Our target is a response regulator transcription factor from Frankiaceae, or possibly a single domain of one. The site we are looking at is largely helical, with connecting loops, and mixes hydrophobic side chains with polar ones and exposed backbone.

Here is the target: MLRGLLAEETKTVGRLTLTPRELEVLAQVSLGLSNVETARRLTVSPETVKAYLRSIMRKLGVRNRTAAVHAARQMGMLP

And here is our starting binder, a nanobody: QVQLVESGGGLVQSGDSLRLSCTASGRSIRAFVLGWYRQAPGKRRELVADITVGGRTNYADSVKGRFTISRDNTKDTVYLQMNSLKPEDTAVYYCNAVFILTGREYWGKGTQVTVSS

Residues are numbered sequentially along each chain, so these are not standard antibody numbers. Every structure and binding outcome here is a prediction from a modelled interface, with nothing measured. Each round mutates the nanobody and compares it with the baseline, the best design so far.

## Round 1: Gly54 and Ile100

We begin with asparagine in place of Gly54 and threonine in place of Ile100. Gly54, in CDR2, makes a backbone-to-backbone hydrogen bond with the target's Leu60. Ile100, in CDR3, makes one with the target's Leu18 and packs against Thr17 and Leu18.

Predicted binding is much weaker, and no reliable pose emerges. Either mutation could be responsible, since both alter a residue that holds the two backbones together.

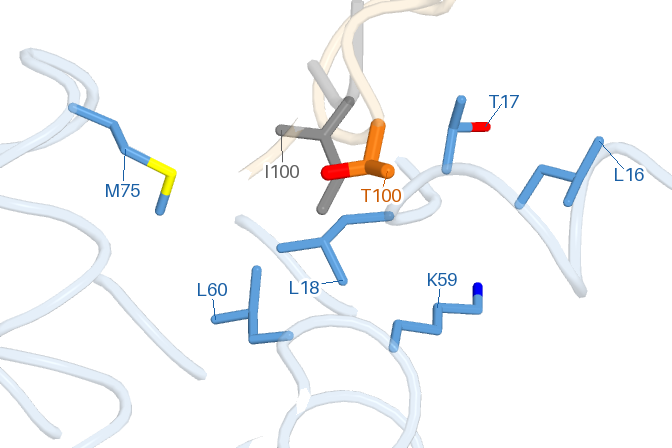
Threonine in place of Ile100 near the target's Thr17, Leu18 and Leu60, with the old side chain gray, the new one orange and target residues blue. The close-ups each come from a single predicted structure, whose polar contacts are dashed; the text goes by what most predictions agree on, which may be fewer bonds.

## Round 2: Ile100

Now we put leucine in place of Ile100, the residue lying against the target's Thr17 and Leu18, and change nothing else.

Predicted affinity is lower, and the pose is uncertain. Leucine is just as large and about as hydrophobic, but it branches farther from the backbone. That suggests this spot is sensitive to shape.

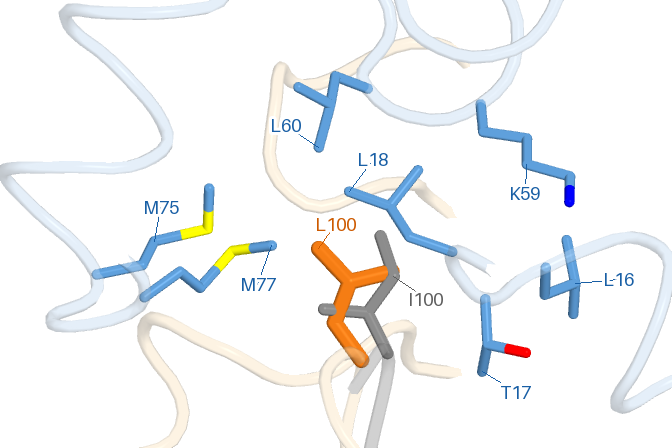
Leucine in place of Ile100, with the target's Thr17, Leu18, Leu60 and Met75.

## Round 3: Val98 and Ile100

Next comes isoleucine in place of Val98, a CDR3 residue resting on the target's Val13, with glutamate in place of Ile100, beside the target's Leu18.

The modelled interface deteriorates sharply, leaving no dependable pose. Burying a charge next to a leucine is probably costly, though the extra bulk at 98 may contribute.

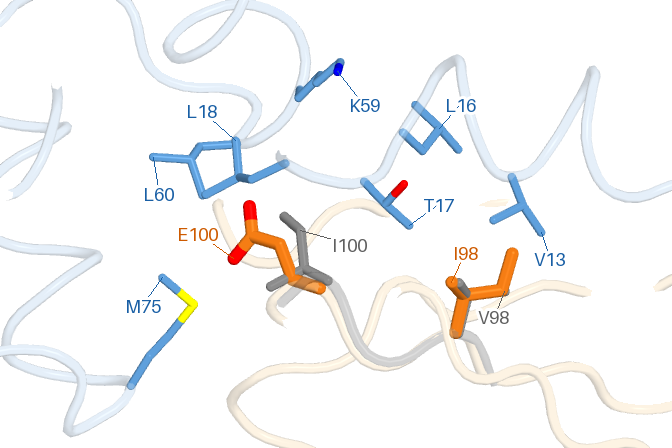
Isoleucine at 98 and glutamate at 100, laid onto the baseline pose near the target's Val13, Thr17 and Leu18.

## Round 4: Val33 and Gly55

We try isoleucine in place of Val33 and leucine in place of Gly55. Val33, in CDR1, packs against the target's Leu16, while Gly55, in CDR2, only grazes the target's Leu60.

This pair gives far lower predicted affinity and no trustworthy placement. Both mutations add bulk, so crowding is plausible, as is lost flexibility in CDR2.

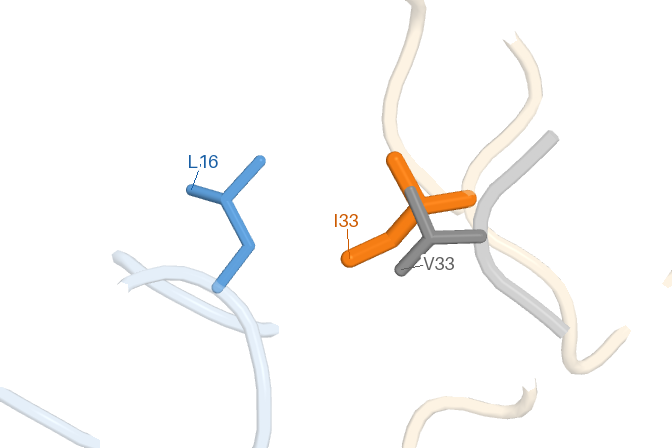
Isoleucine in place of Val33, beside the target's Leu16.

## Round 5: Val53, Val98 and Ile100

Here we have glycine in place of Val53, tyrosine in place of Val98 and threonine in place of Ile100. On the target, Val53 covers Leu60 and Met75, Val98 meets Val13, and Ile100 meets Thr17 and Leu18.

Predicted binding weakens greatly, and the nanobody finds no convincing position. Disturbing so much hydrophobic packing at once is a likely cause, but we cannot divide the blame.

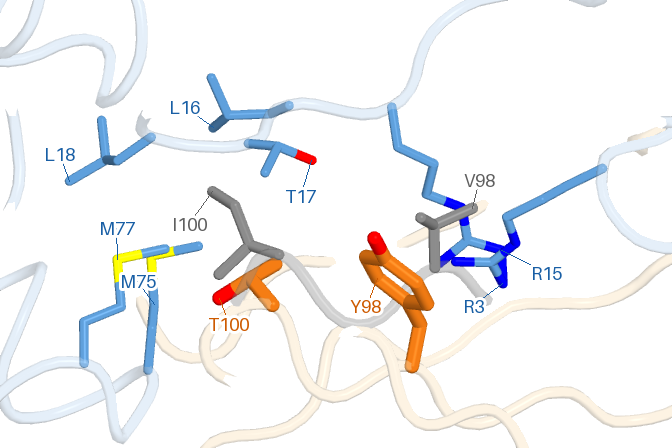
Tyrosine at 98 and threonine at 100, with the target's Leu16, Thr17, Leu18 and Met75.

## Round 6: Arg30 and Ile100

Take lysine in place of Arg30, a CDR1 residue that brushes the target's Gln74 and Met75, and tyrosine in place of Ile100, at the target's Thr17 and Leu18.

The result is a much lower predicted affinity, with the pose unresolved. Lysine keeps the charge at a marginal contact, so suspicion falls more on the ring, which may be too large for isoleucine's space.

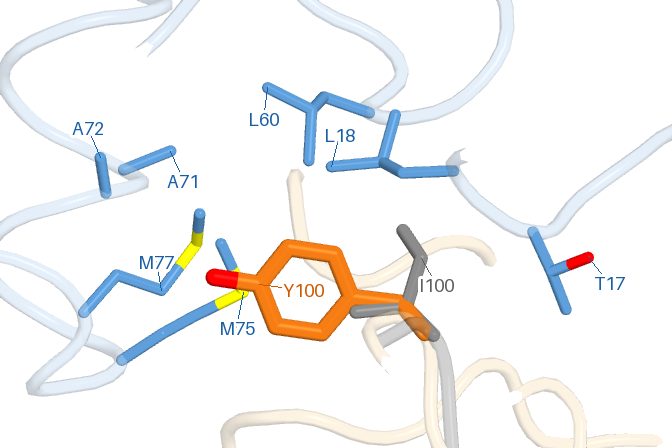
Tyrosine in place of Ile100, laid onto the baseline pose among the target's Leu18, Leu60, Met75 and Met77.

## Round 7: Thr52, Phe99 and Gly103

This round puts tyrosine in place of Thr52, threonine in place of Phe99 and tyrosine in place of Gly103. Thr52, in CDR2, hydrogen-bonds to the backbone of the target's Leu60 and packs against Gly61. In CDR3, Phe99 skims the target's Thr17, and Gly103 skims Val13 and Thr17.

Predicted binding is essentially unchanged, so the starting design remains our baseline.

Tyr52 loses the hydrogen bond but spreads over the target's Leu16, Lys59, Leu60 and Gly61. Thr99 forms a backbone hydrogen bond with the target's Thr17, and Tyr103 lies on Val13, Gly14 and Thr17. The nanobody's Val98 and Ile100 gain packing too. Perhaps the lost bond offsets these gains; more contact evidently need not mean higher predicted affinity.

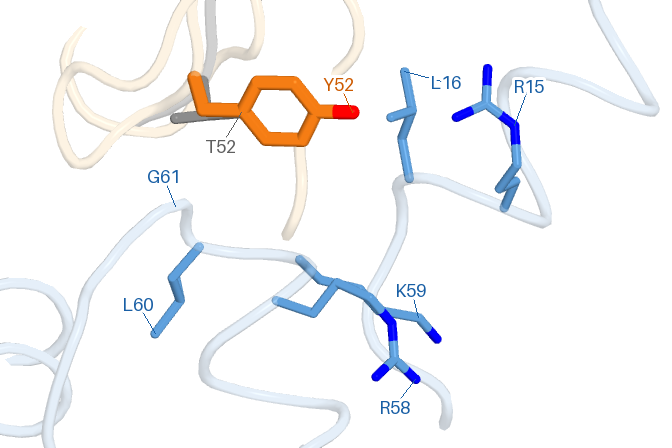
Tyrosine in place of Thr52, with the target's Leu16, Lys59, Leu60 and Gly61.

## Round 8: Gly54 and Arg56

Within CDR2, we put tryptophan in place of Gly54, the backbone partner of the target's Leu60, and leucine in place of Arg56, which leans on the target's Gly61.

The modelled interface deteriorates badly, and no pose is credible. Where backbones approach this closely there may be little room for a side chain, although losing arginine could also matter.

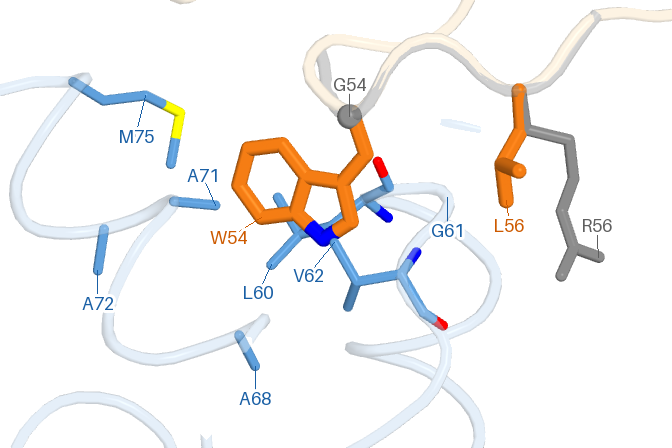
Tryptophan at 54 and leucine at 56, laid onto the baseline pose near the target's Leu60, Gly61 and Val62.

## Round 9: Ala31 and Phe99

Now consider glycine in place of Ala31, which packs from CDR1 against the target's Met75, and tyrosine in place of Phe99, which hardly reaches the target's Thr17.

Predicted affinity is higher, and both mutations enter the baseline.

Gly31 only grazes the target's Met75, and Tyr99 only grazes Thr17 and Met75. The larger changes lie elsewhere: the nanobody's Ile100 gains packing on the target's Leu60 and Met75, and its Leu101 gains Met75, while its Val53 loses that contact. The pair may let CDR3 settle into this hydrophobic patch, though we cannot credit either mutation alone.

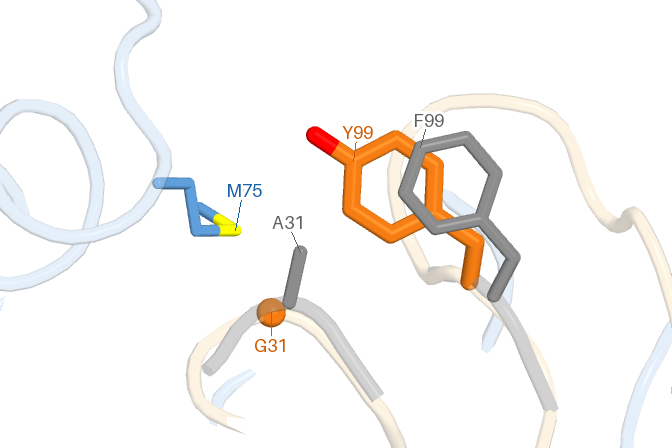
Glycine at 31 and tyrosine at 99, with the target's Met75.

## Round 10: Gly31 and Gly54

We put asparagine in place of Gly31, at the edge of the target's Met75, and lysine in place of Gly54, which bonds to the backbone of the target's Leu60.

Predicted binding is far weaker, without a reliable pose. Asparagine, tryptophan and lysine at 54 have all accompanied large losses. That fits a need for glycine, but each came with another mutation.

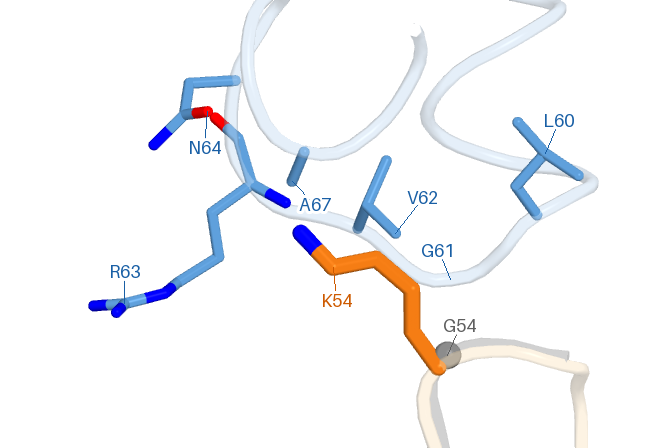
Lysine in place of Gly54, laid onto the baseline pose near the target's Leu60, Gly61 and Arg63.

## Round 11: Ile100 and Leu101

Next is leucine in place of Ile100 and isoleucine in place of Leu101. Ile100 retains its backbone bond and now packs on the target's Leu18, Lys59, Leu60 and Met75. Leu101 touches the target's Leu23, Met75 and Met77.

Predicted affinity drops steeply, and the placement becomes uncertain. The composition is identical, so the fit of each branched side chain probably matters here, consistent with round 2.

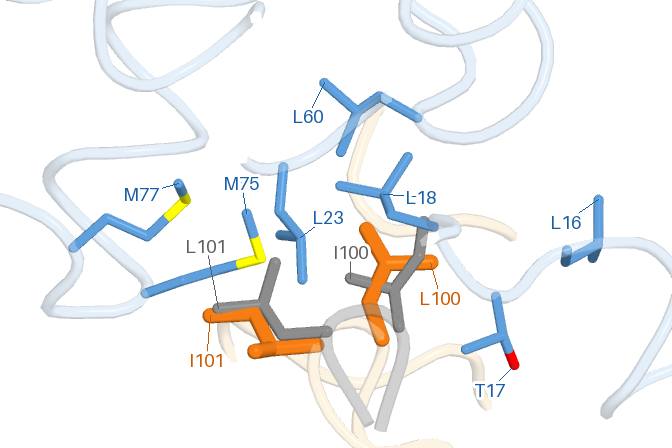
Leucine at 100 and isoleucine at 101, with the target's Leu18, Leu23, Leu60, Met75 and Met77.

## Round 12: Val98 and Glu105

Here it is glutamine in place of Val98, which sits on the target's Thr12 and Val13, and aspartate in place of Glu105, a CDR3 residue also against Val13.

The modelled interface deteriorates, and no firm pose appears. Glutamine may be too long for this space, or aspartate may bring its charge too near the target's valine. We have no dependable contacts to decide.

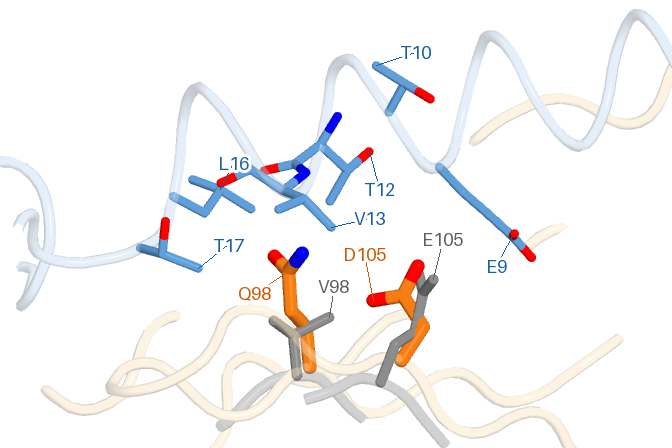
Glutamine at 98 and aspartate at 105, near the target's Thr10, Thr12, Val13 and Thr17.

## Round 13: Thr52 and Ile100

We try aspartate in place of Thr52 and proline in place of Ile100. Thr52 hydrogen-bonds to the backbone of the target's Leu60, and Ile100 to that of Leu18, while packing on the patch around Met75.

Much weaker binding is predicted, with no settled pose. Proline has no backbone NH to donate, and aspartate lacks threonine's hydroxyl, so both bonds may be compromised.

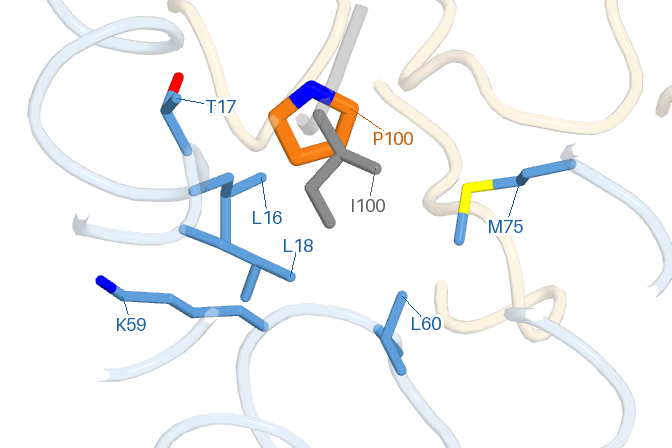
Proline in place of Ile100, laid onto the baseline pose beside the target's Thr17, Leu18 and Leu60.

## Round 14: Arg30

This time there is one mutation, tyrosine in place of Arg30, which currently packs against the target's Gln74.

The modelled interface improves greatly, and Tyr30 joins the baseline.

The ring keeps contact with the target's Gln74 and adds Ala71 and Met75. With nothing else mutated, the credit belongs here. A flat aromatic face probably covers this mostly uncharged stretch of helix better than a flexible, charged chain.

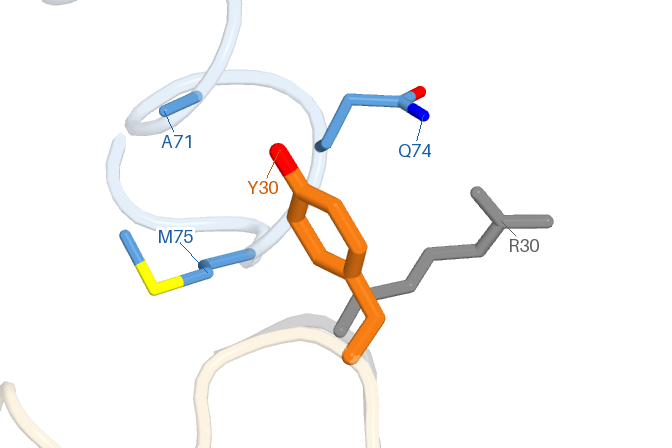
Tyrosine in place of Arg30, with the target's Ala71, Gln74 and Met75.

## Round 15: Asn96, Val98 and Glu105

In CDR3, we put tyrosine in place of Asn96, asparagine in place of Val98 and threonine in place of Glu105. On the target, Asn96 just brushes Thr10, and Val98 rests on Thr12 and Val13. Glu105 now hydrogen-bonds to Thr10 and packs on Thr10 and Val13.

Predicted binding is stronger, so we carry all three forward.

Each new residue packs on the target's Val13, as does the nanobody's Trp107. The bond to Thr10 goes, but Asn98 makes one to the target's Thr17. Asparagine may be short enough to fit where isoleucine, tyrosine and glutamine perhaps were not, though none of these was tested alone.

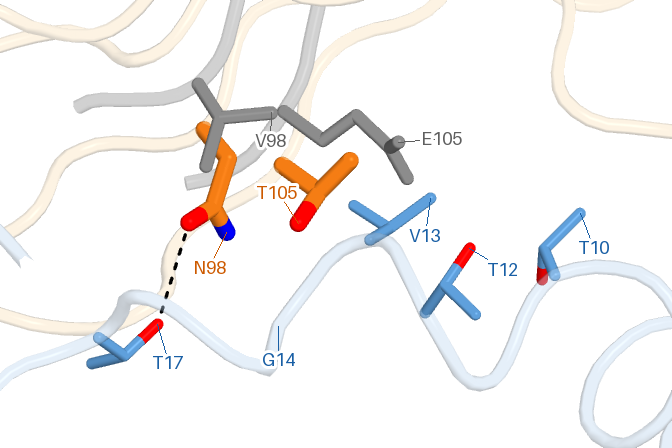
Asparagine at 98 and threonine at 105, with the target's Thr10, Val13 and Thr17.

## Round 16: Asp50 and Tyr96

Now we put tyrosine in place of Asp50, which forms a salt bridge from CDR2 to the target's Arg15. We also restore asparagine in place of Tyr96, which packs on the target's Val13.

Predicted affinity rises, and both mutations are kept.

Tyr50 gives up the salt bridge and covers the target's Val13 and Leu16, while Asn96 merely skims Thr10. The nanobody's Val33 and Leu47 gain contact with Val13 as its Tyr37 and Thr105 lose it, and Ile100 stops packing on the target's Leu18 but keeps the backbone bond. Covering this hydrophobic surface may be worth more than the ion pair, though the reversal at 96 could share the credit.

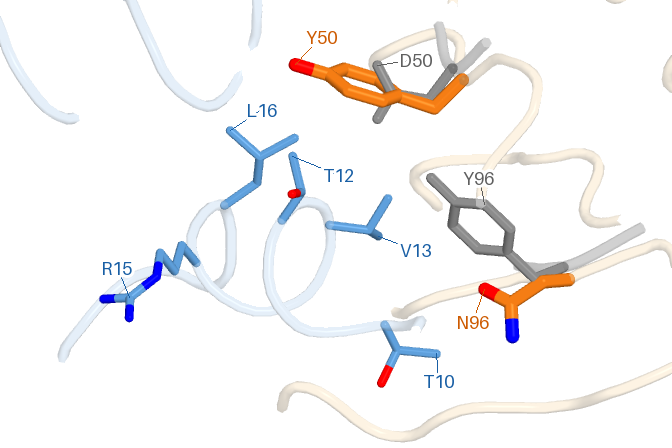
Tyrosine at 50 and asparagine at 96, with the target's Thr10, Val13, Arg15 and Leu16.

## What this target wants

The best design overall is the one from round 16: QVQLVESGGGLVQSGDSLRLSCTASGRSIYGFVLGWYRQAPGKRRELVAYITVGGRTNYADSVKGRFTISRDNTKDTVYLQMNSLKPEDTAVYYCNANYILTGRTYWGKGTQVTVSS

It differs from the start by Tyr30, Gly31, Tyr50, Asn98, Tyr99 and Thr105. Its modelled pose is confident, and its predicted binding is far stronger than the starting design's.

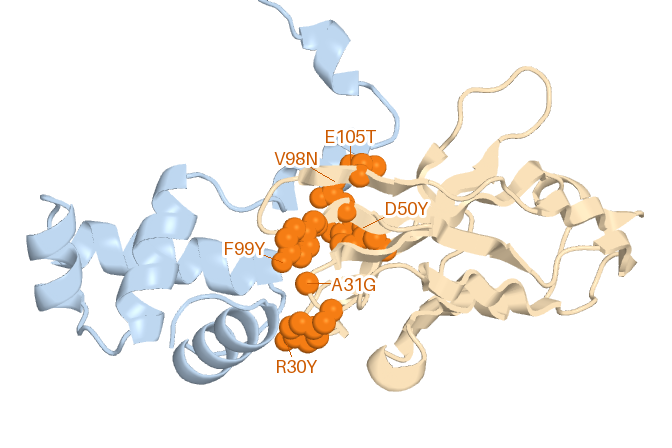
The whole final complex, with the target pale blue, the nanobody pale orange and side chains that differ from the start as orange spheres.

The predictions favor a closely fitted hydrophobic centre. The nanobody's Ile100 packs on the target's Leu16, Lys59, Leu60 and Met75 and bonds to the backbone of Leu18, while its Leu101 covers Leu23, Met75 and Met77. In CDR2, they favor Gly54 and Thr52 hydrogen-bonding to the backbone of the target's Leu60, with Val53 packed alongside.

Around that centre, they favor aromatic rings: most clearly at 30, over the target's Ala71, Gln74 and Met75, and probably at 50, beside the nanobody's Val33 on the target's Val13 and Leu16. A short polar side chain at 98 can reach the target's Thr17, and the framework's Arg45 keeps a salt bridge with the target's Glu9.

On this evidence, avoid replacing Ile100, even with leucine. Be wary of any side chain at 54 and of extra bulk at 98, remembering that these were only tried in combination. Above all, the predictions favor fit over the sheer amount of contact.